The target is an AraC family transcriptional regulator from the Terrabacteria group: MIVYMNEHFRDPNLTIAKIAESSGYSLSHFSKAFKLYMGHSPISHLNRLRLSEARYLLHTTHLPFKEIALQCGFKNISTFTESFKQSIGILPKDYRKKYQTALVN

The starting design is a 68-residue helical minibinder: SPAEARLLLMAQVIIAYMRVRESGKLPSPEDREALRRYVELYEEAPDFGIDPEYAEKFARFARRVLSQ

The site is largely helical. The target's Ile16, Ile19, Phe30, Phe34, Met38 and Leu46 form a hydrophobic surface, bordered by Tyr25, Tyr37, His45 and Arg50. The binder lays its first helix along it, with further contacts from a loop and its third helix. All structures and binding effects here are model predictions, not experimental findings. Each variant is compared with the reference, the best design up to that point.

The first variant combines Ala11Asp and Glu22Arg. Ala11 sits against the target's Ile19 and Phe30, while Glu22 hydrogen-bonds to its Tyr25. As far as predicted binding goes, the pair is highly detrimental. No reliable complex emerges, plausibly because a carboxylate is costly to bury at position 11, though Arg22 may contribute.

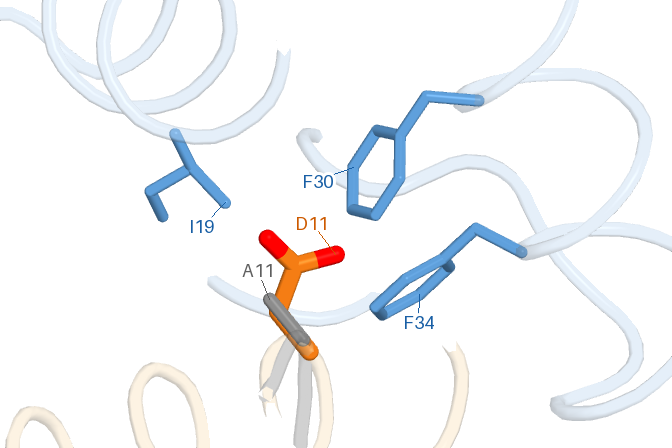
Ala11Asp, laid onto the reference pose, near the target's Ile19, Phe30 and Phe34, with the old side chain gray, the new one orange and target residues blue. Here and below, any dashes link polar atoms that lie close in one sampled model; the text follows the consensus of the predictions, so the two can differ.

Met10Lys and Ala11Leu change neighbours in the first helix that rest on the target's Met38 and on its Ile19 and Phe30, respectively. Carrying both, the binder is predicted to be severely impaired. The model cannot place it with confidence. Lysine brings charge to a nonpolar contact, and leucine may be too large for alanine's space.

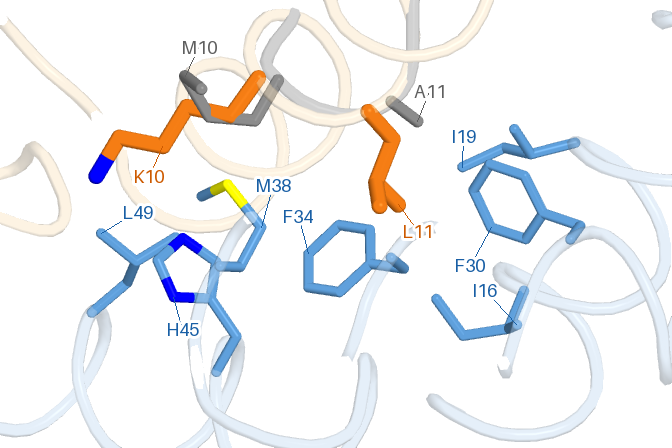
Met10Lys and Ala11Leu, laid onto the reference pose, near the target's Ile19, Phe30, Phe34 and Met38.

Met18Phe replaces a side chain lying on the target's Tyr25, His29 and Ala33, and Gly49Phe a loop residue whose backbone bonds to its Arg48. In a word, the prediction is worse. Phe18 shifts to the target's Ala33 and Tyr37, Phe49 only grazes its His45, and the hydrogen bonds to Tyr25 and Arg48 disappear. Rigid rings may fit less well than flexible methionine and glycine.

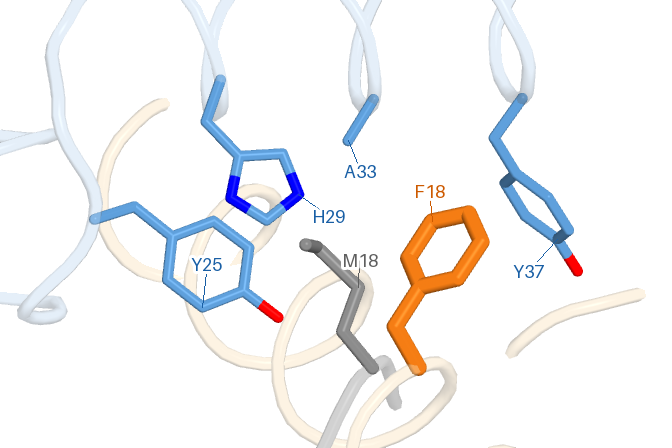
Met18Phe with the target's Tyr25, His29, Ala33 and Tyr37.

The next variant makes Glu4Ile, Met18Ile, Asp47Ser and Phe58Ile. Glu4 touches the target's Phe9 and pairs with its Arg50, Met18 lies by its Tyr25, Asp47 skims its Ser52 and Arg55, and Phe58 meets its Tyr37. These changes sharply decrease predicted affinity. No dependable pose remains, perhaps because a salt bridge and established packing are disturbed together.

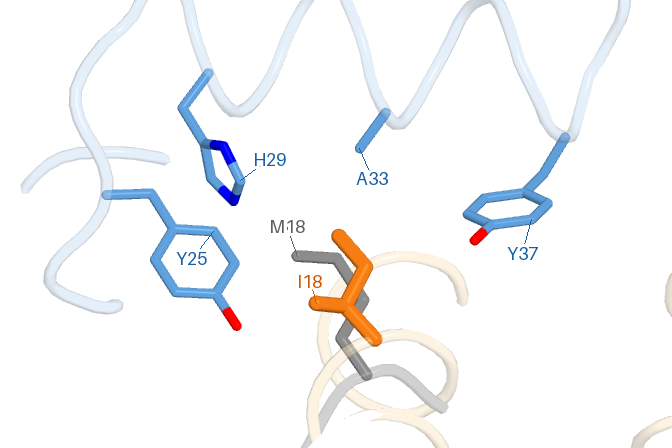
Met18Ile with the target's Tyr25, His29, Ala33 and Tyr37.

Leu7Gln and Met10Arg alter the first helix where Leu7 nestles among the target's Ile16, Phe34 and Leu46 and Met10 covers its Met38. They likely make a far looser binder. The binding mode becomes uncertain, as might be expected when polar groups must shed water to face a hydrophobic surface.

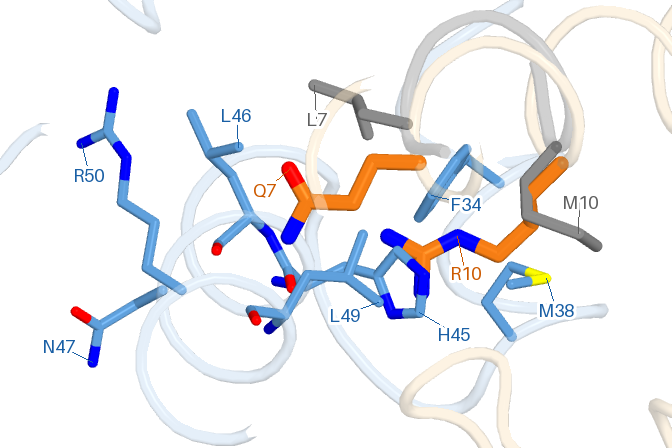
Leu7Gln and Met10Arg, laid onto the reference pose, near the target's Phe34, Met38, His45 and Leu46.

Leu7Ala shortens the same leucine, alongside Arg19Glu, Arg21Met and Tyr54Glu. The binder's Arg19 hydrogen-bonds to the target's Ser23 backbone, Arg21 to its Tyr37, and Tyr54 to its Leu36 backbone. Following these substitutions, computed binding is greatly reduced. No convincing complex forms. Several hydrogen-bond donors go at once, so the loss cannot be pinned on position 7.

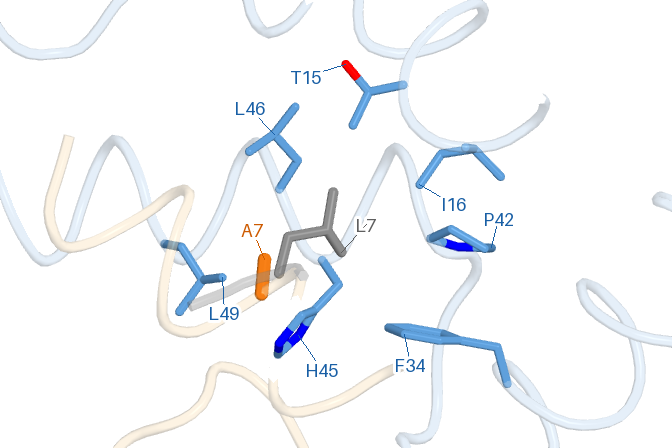
Leu7Ala, laid onto the reference pose, near the target's Ile16, Phe34 and Leu46.

Pro2Ile, Leu7Phe, Ala11Met and Ile15Leu all lie in the first helix. Pro2 brushes the target's Glu53, Leu7 and Ala11 face its hydrophobic surface, and Ile15 meets its Ser23 and Phe30. For predicted binding, the set is strongly detrimental. The pose is unresolved although every replacement is nonpolar, which suggests that added bulk keeps the helix from seating.

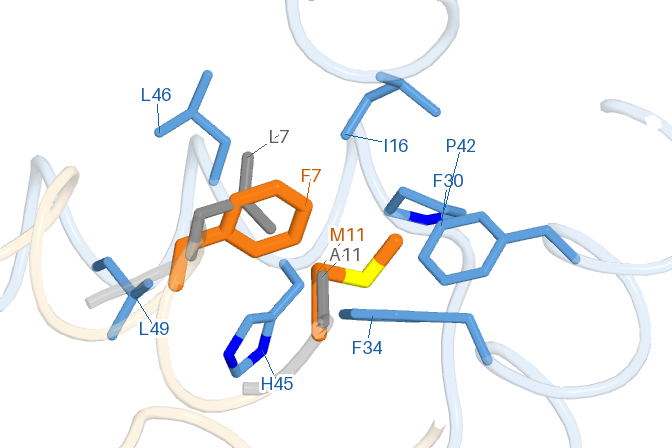
Leu7Phe and Ala11Met, laid onto the reference pose, near the target's Ile16, Phe30, Phe34 and Leu46.

Leu8Ala trims a contact with the target's Met5 and Ile19, and Met10Glu changes the residue over its Met38. With these, modelled binding is badly impaired, and no trustworthy pose is found. Lysine, arginine and glutamate at position 10 have each accompanied a large loss, hinting that charge is unwelcome there, though none is tested alone.

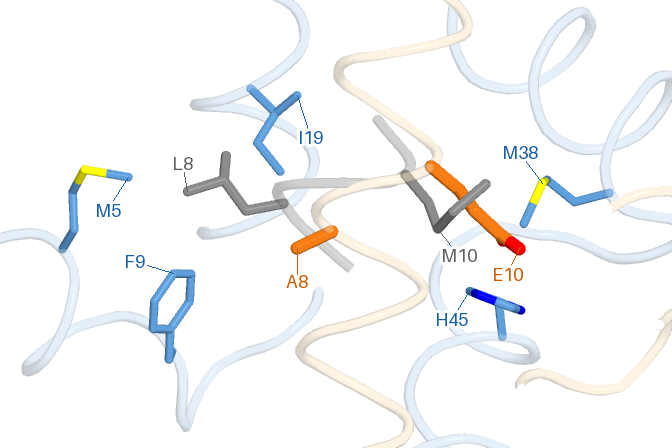
Leu8Ala and Met10Glu, laid onto the reference pose, near the target's Met5, Ile19 and Met38.

Glu4His, Leu7Glu, Ala11Leu and Ile50Lys come together. Glu4 pairs with the target's Arg50, Leu7 and Ala11 lie on its nonpolar face, and the loop's Ile50 touches its Met38 and His45. The computed verdict is far worse. The binder finds no settled position, probably because new charges meet hydrophobic partners while position 11 is again enlarged.

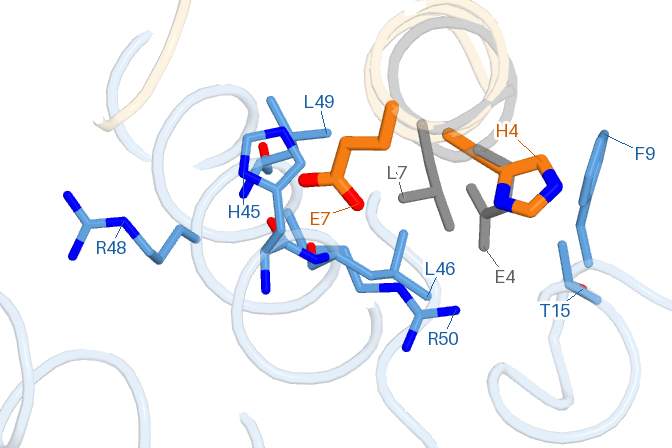
Leu7Glu and Glu4His, laid onto the reference pose, near the target's Phe9, Leu46 and Arg50.

Another variant carries Arg6Phe, Tyr17Val, Asp47Glu and Lys57Met. Arg6 leans on the target's Leu49 and Tyr17 on its Tyr37, while Asp47 and Lys57 make only glancing contacts. Together the changes lower predicted affinity steeply. No reliable pose is available to explain this, although valine offers less packing surface than tyrosine and favors helices less.

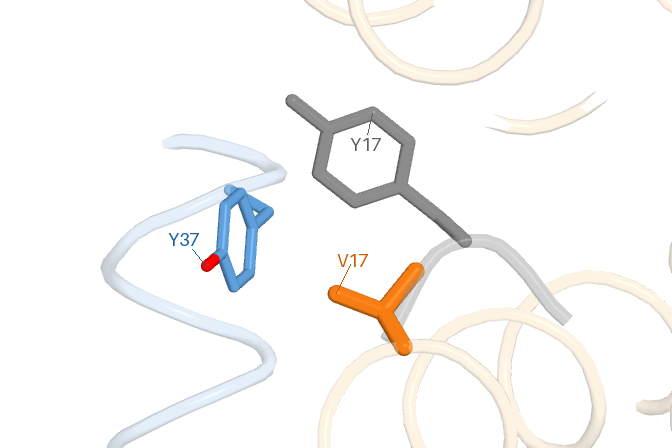
Tyr17Val with the target's Tyr37.

Leu7Ala returns, now with Phe48Asp in the second helix. Leu7 contacts the target's Ile16, Phe34 and Leu46, whereas Phe48 hardly reaches its Leu49. The binder is likely neither tighter nor looser, and the starting design remains the reference. Ala7 keeps only the target's Leu46, and Asp48 grazes its Ser52. The binder's Met10 spreads onto the target's Phe34 and His45, possibly compensating. Position 7 can apparently shrink, at least in this pairing.

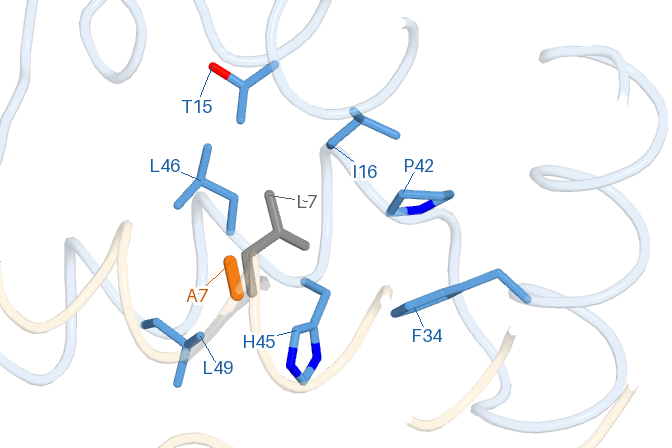
Leu7Ala with the target's Ile16, Phe34 and Leu46.

Glu4Asp shortens the acid that meets the target's Phe9 and Arg50, and Asp47Glu lengthens one near its Ser52 and Arg55. Predicted binding is essentially unaltered, and neither is kept. Asp4 leaves Phe9 but forms salt bridges with the target's Arg10 and Arg50, while Glu47 has no lasting contact. Extra ion pairing at an edge may be worth little, since water competes for it.

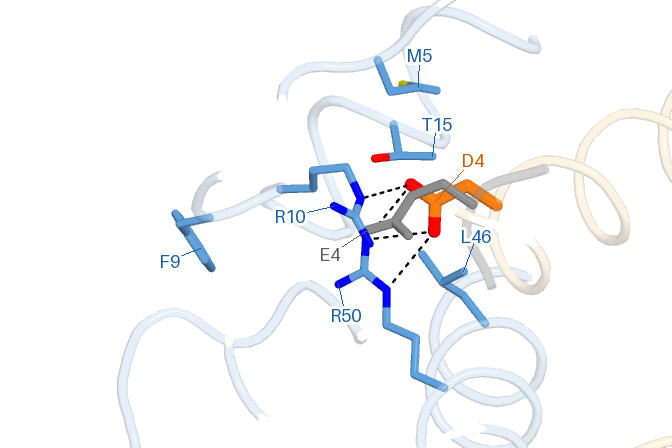
Glu4Asp with the target's Phe9, Arg10 and Arg50.

Glu4Phe, Asp47Leu, Phe48Leu and Tyr54Asp follow. Glu4 holds the salt bridge to the target's Arg50, Asp47 and Phe48 are marginal, and Tyr54 bonds to its Leu36 backbone and rests on its Tyr37. For predicted binding the combination is beneficial, and it becomes the reference. Phe4 lies against the target's Pro12, Thr15 and Leu46, and the Leu48 backbone bonds to its His45. Leu47 and Asp54 touch only lightly. Nonpolar burial at position 4 may outweigh the lost salt bridge, but no substitution is isolated.

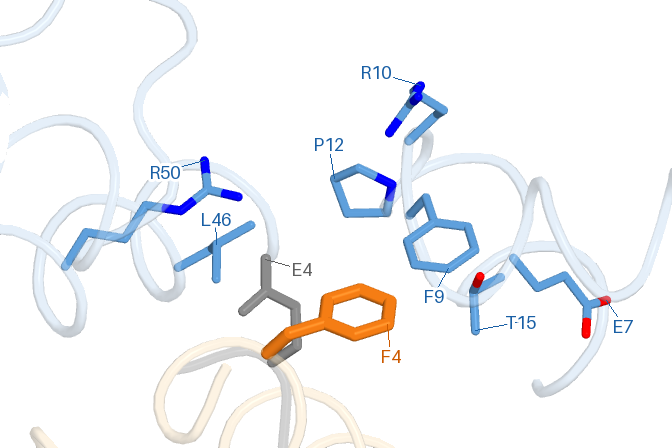
Glu4Phe with the target's Pro12, Thr15, Leu46 and Arg50.

Phe4Glu and Leu48Phe restore the starting residues at the positions now contacting the target's Pro12, Thr15, Leu46 and His45. Carrying them, the binder is predicted to be impaired relative to the new reference. Glu4 regains the target's Arg50 and Phe48 settles on its Ser52, but the ring's packing at position 4 and the bond to His45 are gone. Phe4, Leu48 or both therefore seem to contribute to the preceding gain.

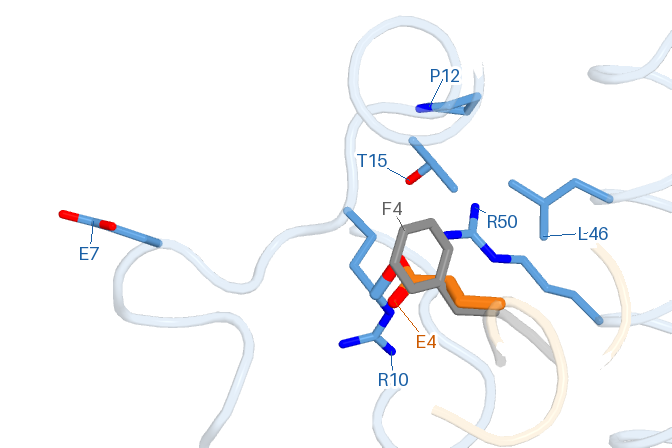
Phe4Glu with the target's Pro12, Thr15, Leu46 and Arg50.

Met10Leu changes the residue over the target's Phe34 and Met38, and Phe58Pro a third-helix contact with its Tyr37. Summed up in a word, the prediction is better, and both join the reference. Leu10 also reaches the target's His45, and Pro58 touches both its Tyr37 and Met38. The binder's Phe4 adds the target's Phe9, and the Gly49 backbone bonds to its Ser52. Compact nonpolar side chains may allow closer seating, although proline could also reshape the helix.

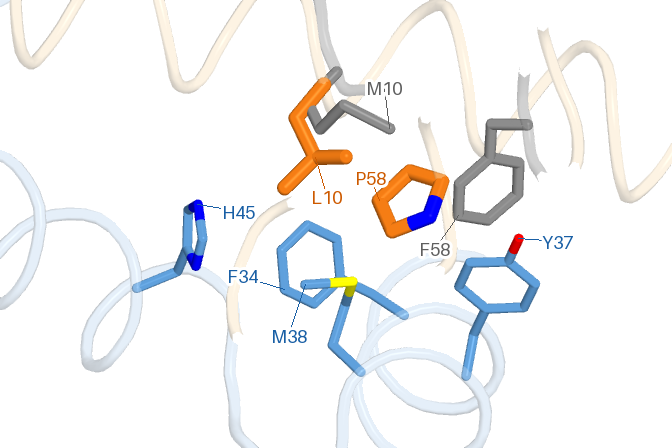
Met10Leu and Phe58Pro with the target's Phe34, Tyr37, Met38 and His45.

Ala3Ile, Ile15Asn, Tyr17Val and Asp51Glu are tried together. Ala3 sits by the target's Leu49, Arg50 and Glu53, Ile15 on its Ile19, Ser23 and Phe30, and Tyr17 on its Tyr37. Asp51 has no stable partner. The changes greatly decrease predicted affinity. Ile3 adds the target's Phe9 and Cys72, Asn15 bonds to its Ser23, and Glu51 pairs with its Arg55. However, position 15 loses its hydrophobic partners, and Phe4 leaves the target's Phe9 and Pro12. The new contacts seem to come at the price of a displaced helix.

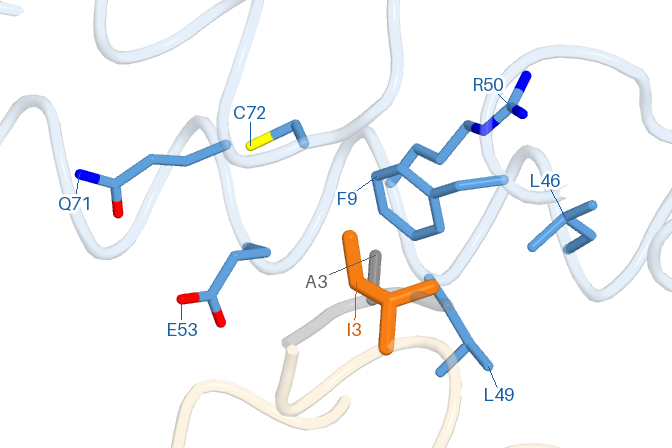
Ala3Ile with the target's Phe9, Leu49, Arg50, Glu53 and Cys72.

Ile15Thr, Arg19Lys, Asp51Asn and Pro58Val involve the isoleucine on the target's Ile19 and Phe30, the arginine bonded to its Ser23, a free loop residue, and the proline on its Tyr37 and Met38. They likely loosen binding considerably. No credible pose results. A polar residue at position 15 again accompanies a large loss, suggesting a need for nonpolar cover there.

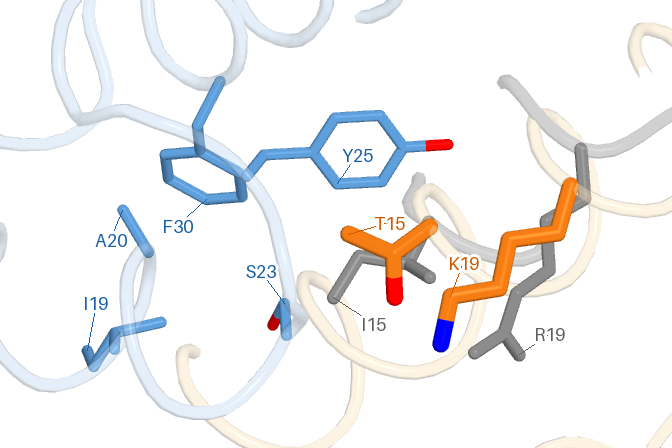
Ile15Thr and Arg19Lys with the target's Ile19, Ser23 and Phe30.

Ile14Val shortens a residue amid the target's Phe30, Phe34, Tyr37 and Met38. Lys57Tyr replaces one that lies against its Tyr37 and hydrogen-bonds with it. Following both, modelled binding is much reduced. Val14 gains the target's Ala33 but loses Tyr37, as does the binder's Pro58, and Tyr57 touches that ring without the hydrogen bonds. A weakened hold on the target's Tyr37 is a plausible cause.

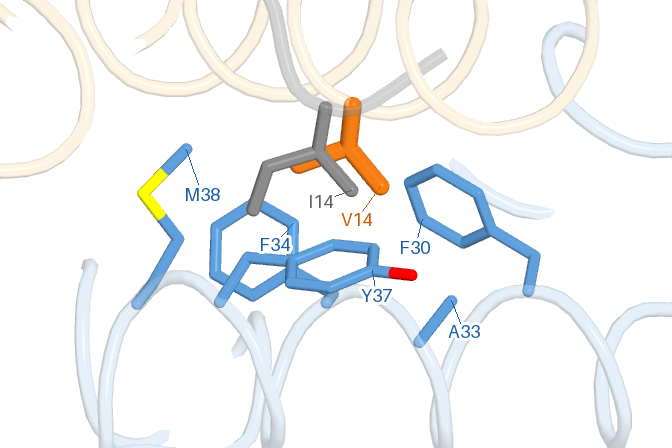
Ile14Val with the target's Phe30, Ala33, Phe34, Tyr37 and Met38.

Ala3Val, Tyr17Met, Glu22Lys and Asp54Ile form another set. Ala3 bonds through its backbone to the target's Glu53, Tyr17 rests on its Tyr37, Glu22 bonds to its Tyr25, and Asp54 now touches its His45 and pairs with its Arg48. The predicted effect on binding is heavily detrimental. Val3 and Met17 keep their neighbours, but Lys22 disengages and Ile54 moves to the target's His40. The bonds to the target's Glu53, Tyr25 and Arg48 all vanish, which may explain the loss.

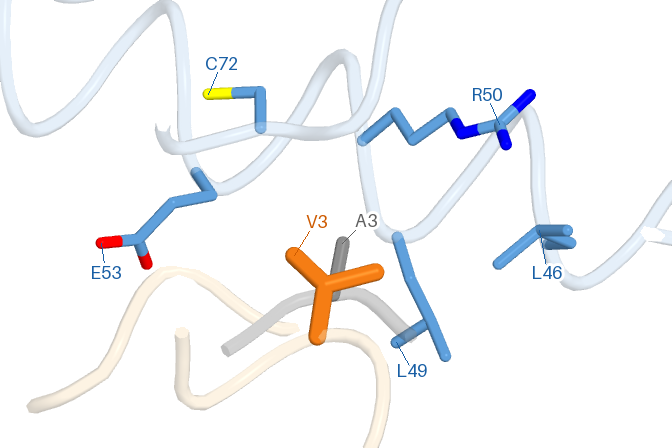
Ala3Val with the target's Leu49, Arg50 and Glu53.

The best design carries Glu4Phe, Met10Leu, Asp47Leu, Phe48Leu, Tyr54Asp and Phe58Pro. It is predicted to bind far better than the start, with a confidently modelled interface: SPAFARLLLLAQVIIAYMRVRESGKLPSPEDREALRRYVELYEEAPLLGIDPEDAEKPARFARRVLSQ

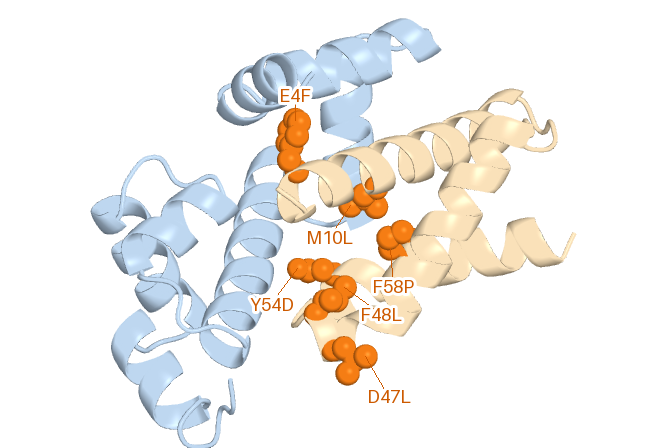
The final complex, with the target pale blue, the binder pale orange and side chains that differ from the start as orange spheres.

The predictions favor a first helix with a closely fitted nonpolar face. The binder's Phe4 covers the target's Phe9 and Pro12, Leu7 and Leu10 flank its Phe34, and Leu8 meets its Ile19. Ile14 and Ile15 lie on the target's Phe30, and flexible Met18 reaches its Tyr25 and His29. Small alanines appear to suit positions 3 and 11. Around this face, the favored design sets Tyr17, Lys57 and Pro58 against the target's Tyr37, and uses Arg19, Glu22 and Asp54 as polar partners for its Ser23, Tyr25 and Arg48.

The predictions disfavor charged or polar side chains at binder positions 7, 10, 11 and 15, added bulk at 3 and 11, and giving up the bonds to the target's Tyr25, Tyr37 and Arg48. Because every variant changes several residues, these preferences are inferences from combinations.